User: The target is a DUF4406 domain-containing protein from Megasphaera.

Target sequence: MKKKRLFYVSHPYGGNPENEKAVQDIIDEMSGRKLRPNSFIFMPFGDDSKFVSPIHILGSLYDAIPYIDGLDLCLSLLRRCDGIILCGDWQHSRGCMAEYGYAKASGIPVFFFPREA

Starting minibinder: QFLIPVDELASTEEGAEAQEAMAEEFKKFAEKQEKKHGKPISEKQQKKLKKKFKAKLEKIQKENGGKLDISVEAMRKHMREFLNEVKDSVYQ

Here is the predicted structure of the unmutated complex.
């Protein structure tokens, strides 16, 4: 029986509800709950994959605590994951870049979700 | 043996960029098909096309000794060739 794997979904947030929805749509697609129209993307995730997003888990708590405490919580979650999936405009997000650097340094597998044209 | 599963394209930035290029080509094709036929490509039809294209890439890889050029340019070319091959049968 295959062991379930947990993947950390890394996406810019900035307090923007559009980012929250974008993350939900990505997770729904990877989980097989939705197929976006005209999406032609191959990802290595199936029925044995589960996804967690710090945006959805921490929610408004992100805005209620100092930035570094929020980042510590996110990294604590990430270190328990079997991989990180970098989504959206992650290269211009301080939080995503920190998560990427942590994953690379600690040997957590890194995946890139293709951006829509 | 050196088969890189198509689903593993996501493990590198280059593979993800190639997927973006392929997805853009498919989107352009889908928009043209919808204009021409008056209806969008259905989810069922899209799944069939995705499976066929994956099989095409796997065949190319197998015939080239397990190698597949995953550059943006090469993958875009493979997608364009595939879409031209299937353009008259999408709605069948």
């Amino acid at each position: 029986m295959k062991k379930k794997r947990l993947f950390y979904v890394s996406h810019p947030y900035g307090g923007n509800p559009e980012n929250e929805k974008a993350v939900q749509d990505i997770i729904d697609e990877m989980s097989g709950r939705k197929l976006r129209p005209n999406s032609f993307i191959f990802m290595p995730f199936g029925d044995d994959s589960k996804f967690v997003s710090p945006i959805h888990i921490l929610g408004s708590l992100y805005d209620a605590i100092p930035y570094i405490d929020g980042l510590d919580l996110c990294l604590s979650l990430l270190r328990r994951c079997d991989g990180i999936i970098l989504c959206g405009d992650w290269q211009h997000s301080r939080g995503c870049m920190a998560e990427y650097g942590y994953a690379k340094a600690s040997g957590i597998p890194v995946f890139f979700f293709p951006r829509e044209a | 043996q050196f088969l890189i599963p198509v689903d593993e394209l996501a493990s590198t930035e280059e593979g993800a960029e190639a997927q973006e290029a392929m997805a853009e080509e498919f989107k352009k094709f889908a928009e043209k098909q919808e204009k021409k036929h008056g209806k969008p490509i259905s989810e069922k039809q899209q799944k069939k096309l995705k499976k066929k294209f994956k099989a095409k890439l796997e065949k190319i890889q197998k015939e080239n000794g397990g190698k597949l050029d995953i550059s943006v340019e090469a993958m875009r070319k493979h997608m364009r060739e595939f879409l031209n091959e299937v353009k008259d049968s999408v709605y069948q």

All structures and outcomes here are computed predictions, untested by experiment.

True or false: the binder swaps A10F, T12L, E13F and K47Y would together boost affinity.

Model: False; predicted affinity goes down. In the starting binder, our baseline, A10 forms a backbone hydrogen bond with target F112, which T12 grazes. E13 meets target W90, Q91 and F112, and K47 rests on target L35. The mutant has no reliable pose, so the cause is unclear.

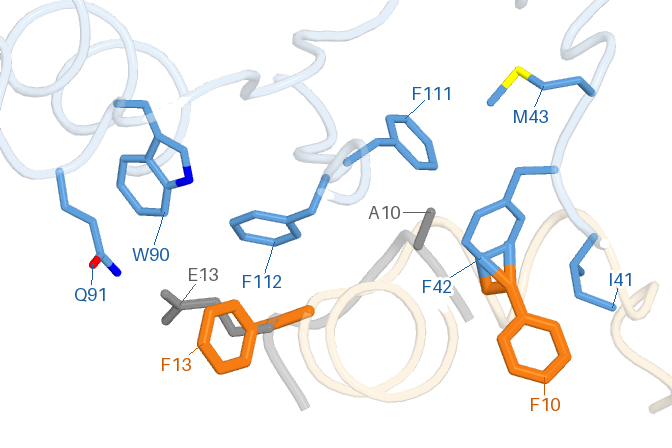
A10F and E13F near target M43, W90 and F112, with old side chains gray, new ones orange and target residues blue. Throughout, dashed lines are the polar contacts of just the one model drawn; the text counts only contacts that most of the models share.

User: Would a mutant with D7M, Q19M, M22S and F26M bind weaker than the baseline, or stronger?

Model: Weaker, the predictions say. The original residues line one target loop, touching its N38, F40, F42 and P44. The mutant's placement is uncertain, but methionine cannot replace a hydrogen bond donated by binder Q19 to the target's F42 backbone.

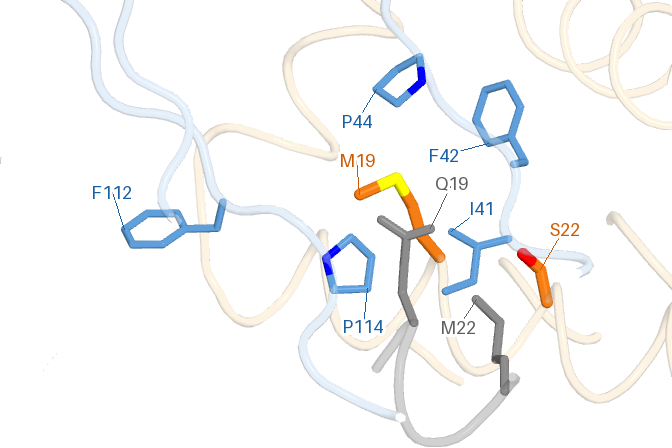
Q19M and M22S near target F42 and P114.

User: Is combining E13K, Q19R, E20W and F26Y an upgrade?

Model: No, a large predicted downgrade. Binder Q19 and E20 normally hydrogen-bond to the backbone of target F42 and R115, respectively. Bulkier replacements may disrupt this, though there is no dependable pose to show it.

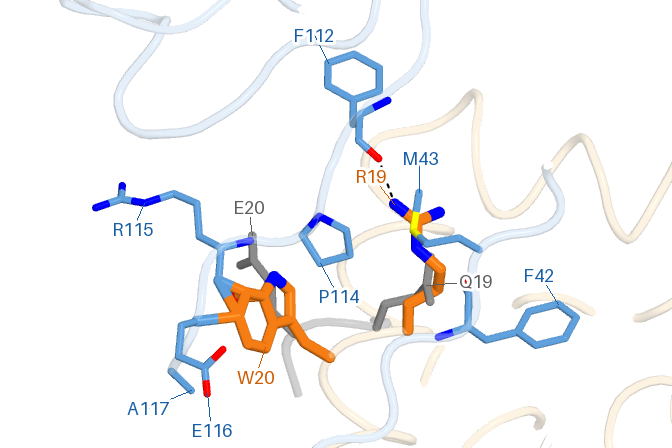
Q19R and E20W near target F42, P114 and R115.

User: True or false: A10Y would raise affinity.

Model: False; computed affinity stays about level. Like alanine, tyrosine touches target M43 and bonds to the F112 backbone. It adds contact with target F42 and P44 and a hydrogen bond to the M43 backbone. Losses may offset this: binder V6, S11 and E13 let go of target F42, F111 and Q91, respectively.

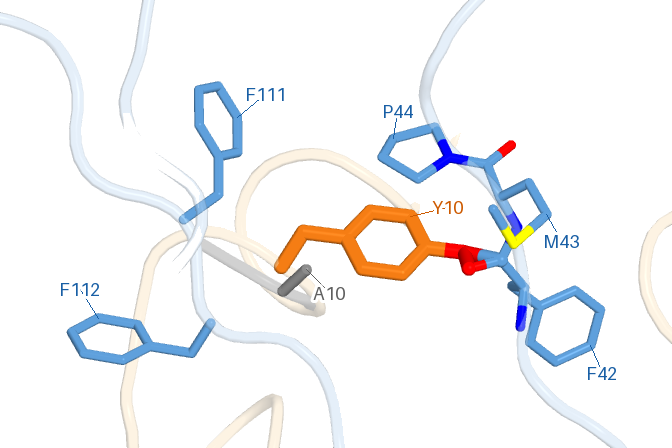
A10Y beside target F42, M43 and P44.

User: Would D7L with A10D bind weaker or stronger?

Model: Far weaker, by prediction, with no trustworthy pose. Binder D7 and A10 originally lie against target P44 and M43. A charge beside that methionine could be costly, but neither swap is tried alone.

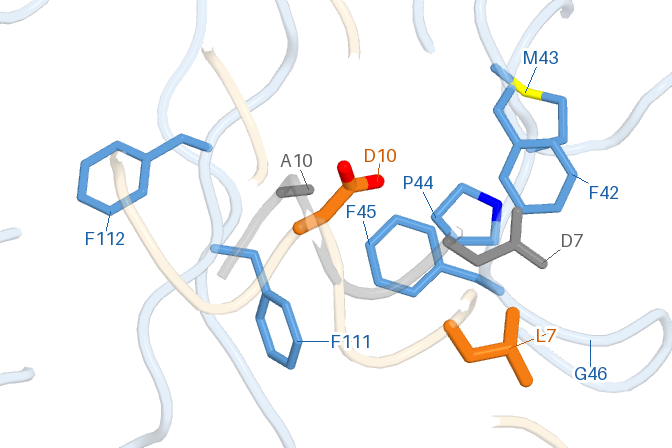
A10D and D7L near target M43, P44 and F112.

User: Is Q19E an upgrade?

Model: No, a predicted downgrade. Glutamine sits against target F42 and P114 and hydrogen-bonds to the F42 backbone. Glutamate has nearly the same shape but is charged and cannot donate to a backbone carbonyl. That is a plausible cause, although the mutant cannot be placed reliably.

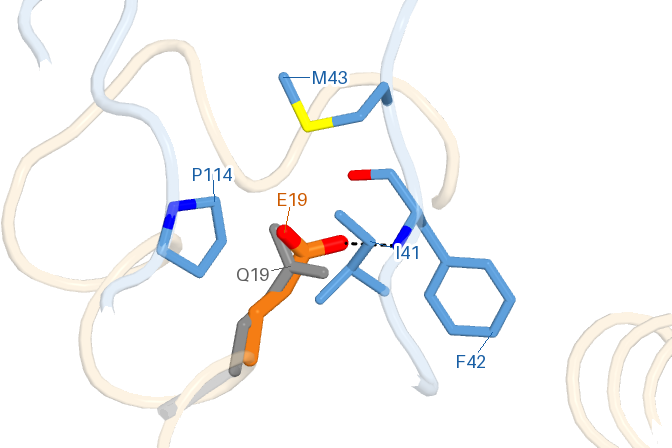
Q19E beside target F42 and P114.

User: True or false: S11F would strengthen binding.

Model: False; modelled affinity falls. Serine touches target F111, while phenylalanine also reaches target M30, F45, I85 and F113. It takes over the backbone bond to target F112 from binder A10, which also loses target M43. The extra hydrophobic contact apparently fails to repay the rearrangement.

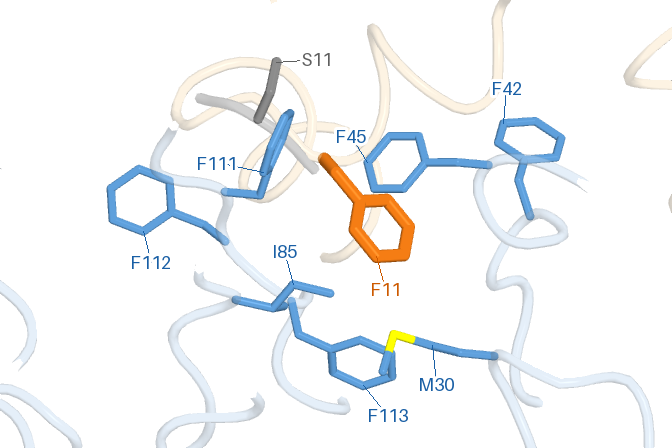
S11F among target M30, F45, I85, F111 and F113, with the old binder laid onto the new pose.

User: Would K50Q bind weaker than the baseline, or stronger?

Model: Stronger, as modelled, so it joins the baseline. Lysine lies along target F40 and F42 and bonds to the I41 backbone. Glutamine keeps target F40 and bonds to the S39 backbone instead. Binder A10 gains target P44, and binder Q46 a bond to target R36's backbone, though some other contacts go. A neutral amide may suit this aromatic loop better than a charge.

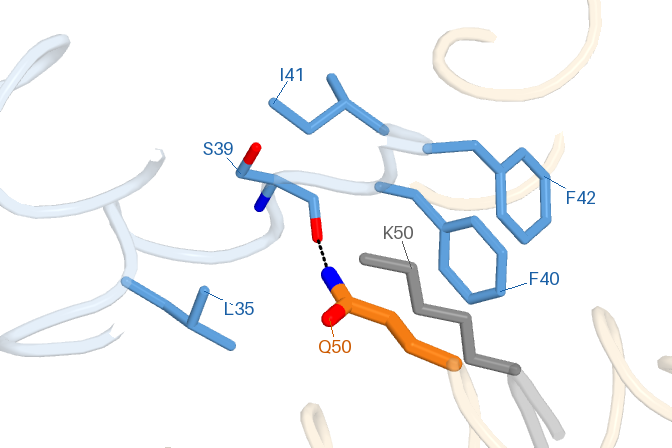
K50Q beside target S39, F40, I41 and F42.

User: Is Q19F an upgrade?

Model: No, a steep downgrade in predicted binding, without a credible pose. A phenyl ring cannot supply glutamine's hydrogen bond to target F42, which suggests that this position needs more than hydrophobic contact.

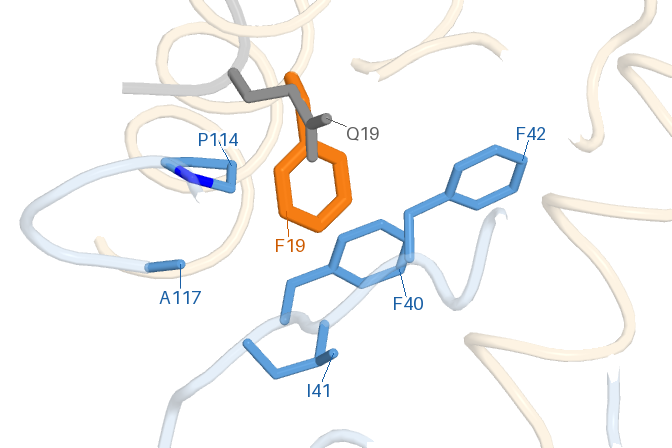
Q19F near target F42 and P114.

User: True or false: K54I would boost affinity.

Model: False; expected affinity drops. Both side chains touch target F42, so local contacts don't explain it. Farther away, binder E24 loses target A117, and binder E43 loses its hydrogen bond to target L35's backbone.

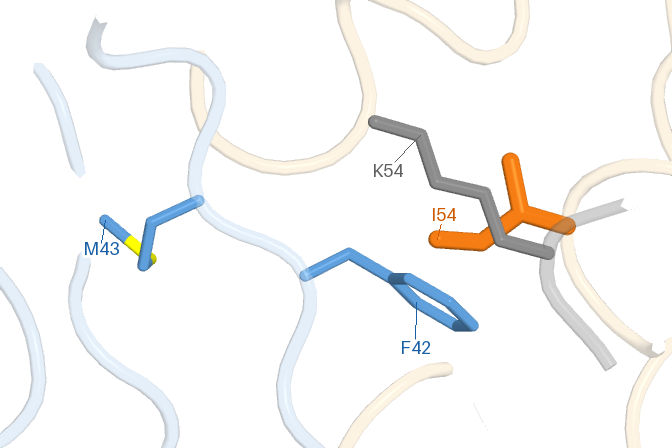
K54I beside target F42 and M43.

User: Would E14K with A23G bind weaker or stronger?

Model: Stronger, by prediction, and both join K50Q in the baseline. The contacts offer no explanation: before and after, binder position 14 has no lasting contact with the target, and position 23 only brushes target F40.

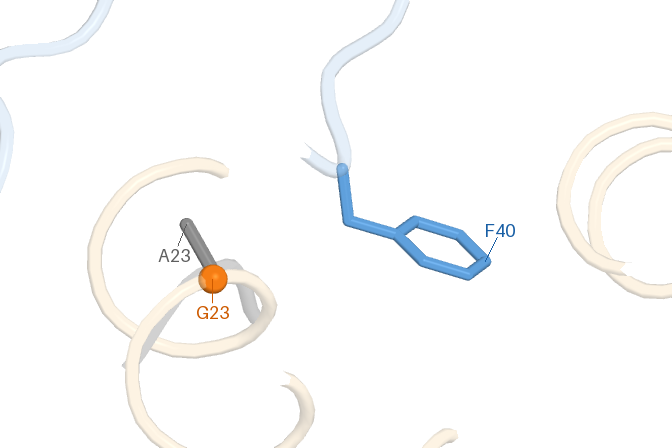
A23G near target F40.

User: Is the mutant with A10F, A16Y, Q19Y and S42T an upgrade?

Model: No, a large computed downgrade. The binder shifts, with its new F10 and Y16 both reaching target F113. Its Y19 abandons target F42 and P114 and bonds to target E29 and S39, while its E20 loses target P114 and R115. Binder position 42 stays out of contact. The added rings may be too bulky together for the original fit.

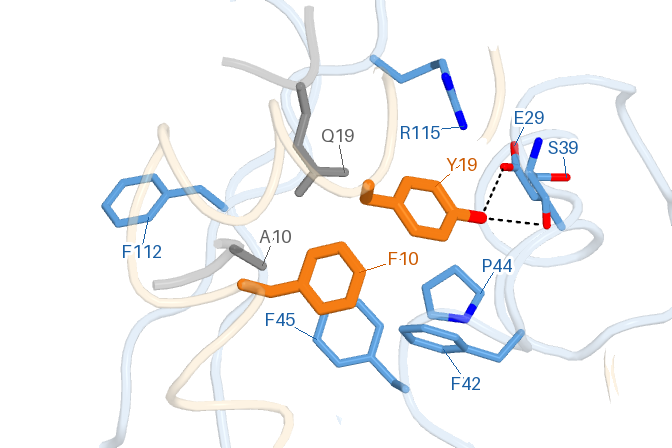
A10F and Q19Y with target E29, S39, F42, P44 and F45.

User: True or false: A10F, T12S, Q19Y and K47R would improve affinity.

Model: False; predicted affinity falls sharply. Binder F10 trades target M43 for P114, S12 stays marginal, and R47 adds a bond to target G32's backbone. Binder Y19 still touches target F42 and P114 but lacks glutamine's hydrogen bond, and binder M22 loses target F42. A looser hold there may matter, though no swap is isolated.

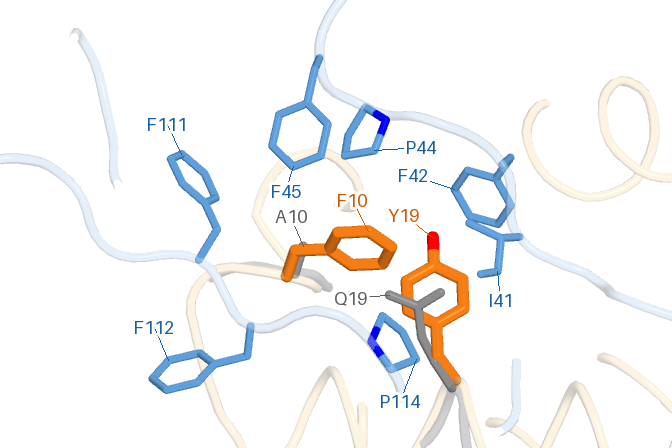
A10F and Q19Y near target F42, P44 and P114.

User: Would E20Q bind weaker or stronger?

Model: Probably neither; the predictions are roughly equal, and the baseline stands. Glutamine stays against target R115 but gives up the bond to its backbone and the contact with target P114. Binder M22 gains target F40, perhaps compensating.

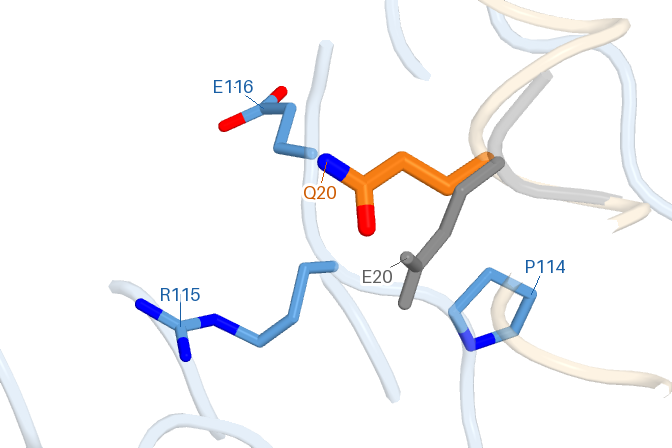
E20Q beside target P114 and R115.

User: Is combining D7H, A10G, A16S and E43S an upgrade?

Model: No, a major predicted downgrade. Binder G10 keeps the backbone bond to target F112 but loses M43 and P44. Binder S43 and K47 slip off target L35, and binder A30 off target N38. The new H7 only skims target P44, while S16 settles against target F112. Trimming side chains probably removes too much packing.

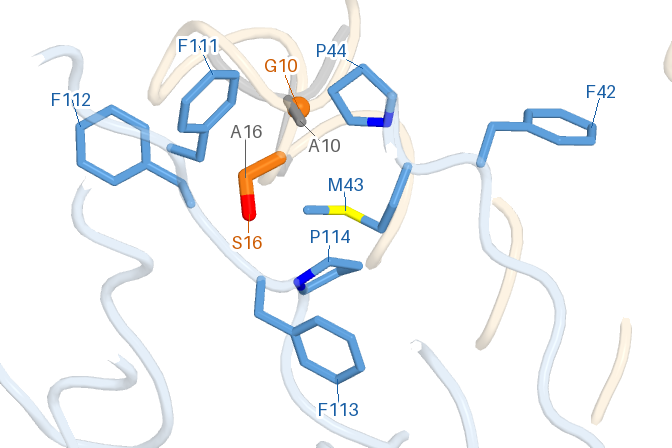
A10G and A16S near target M43, P44 and F112.

User: True or false: E13V with F26I would increase affinity.

Model: False; computed affinity declines. Binder position 13 still meets target F112, and position 26 target N38 and F40. However, binder A10, M22 and A30 lose target P44, F42 and N38, respectively. Both new residues are beta-branched, which might unsettle their helix.

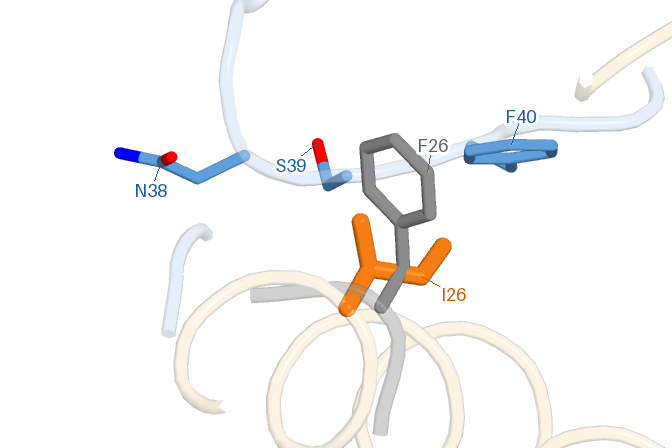
F26I beside target N38, S39 and F40.

User: Would a mutant with A10L, A16S, E20Q and E31K bind weaker or stronger?

Model: Stronger, as modelled, making it the new baseline. Binder L10 moves onto target F42, a good hydrophobic match, while binder D7 and S11 cover target M43 and P44. The backbone bond to target F112 passes from binder position 10 to S11. Binder S16 meets target F112, Q20 retains target R115, and K31 makes no steady contact. E20Q alone is about neutral, but the credit cannot be assigned to any one swap.

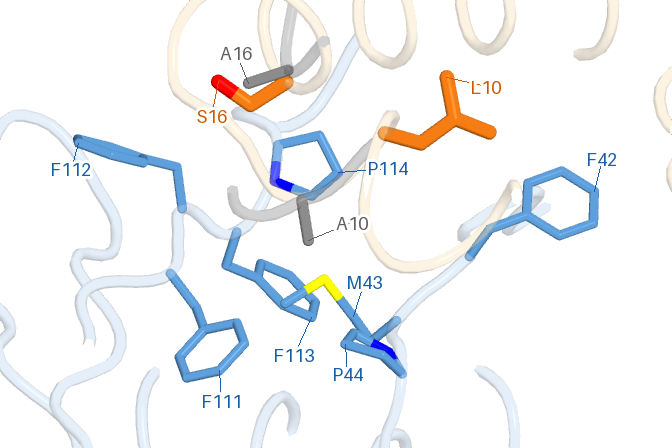
A10L and A16S near target F42, M43 and F112.

User: Which design comes out best, and what does this target want?

Model: The best carries A10L, E14K, A16S, E20Q, A23G, E31K and K50Q. It is predicted to bind far better than the start, with a confidently modelled interface.

Final sequence: QFLIPVDELLSTEKGSEAQQAMGEEFKKFAKKQEKKHGKPISEKQQKKLQKKFKAKLEKIQKENGGKLDISVEAMRKHMREFLNEVKDSVYQ

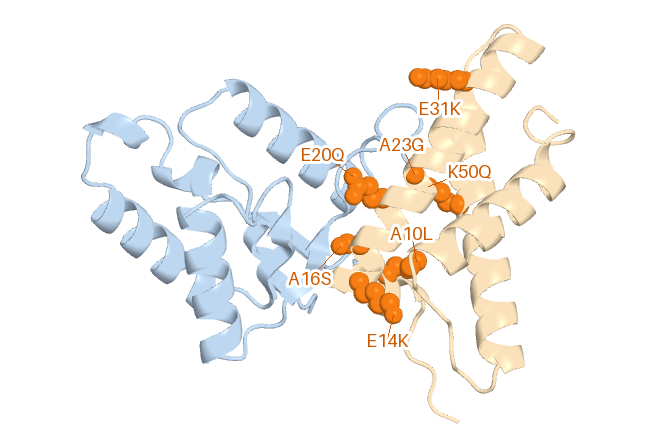
The final complex, with the target pale blue, the binder pale orange and side chains that differ from the start as orange spheres.

The predictions favor nonpolar packing around the target's loop residues F40 and F42, supplied by binder L10, M22, F26, L49, F53 and M79. They also favor neutral amides that bond to that loop's backbone, at binder Q19, Q46 and Q50. In the final design, Q50 bonds to target I41 rather than S39. Every mutant replacing Q19 fares worse.

Along the flanks, the favored binder keeps E43 and K47 against target L35, lysine rather than isoleucine at 54, and a small S11 pairing with the backbone of target F112. Binder position 10 accepts alanine, tyrosine or leucine, whereas phenylalanine, aspartate and glycine appear there only in losing combinations. The predictions discourage phenylalanine at 11 or 19, a negative charge at 19, and adding several aromatic rings at once.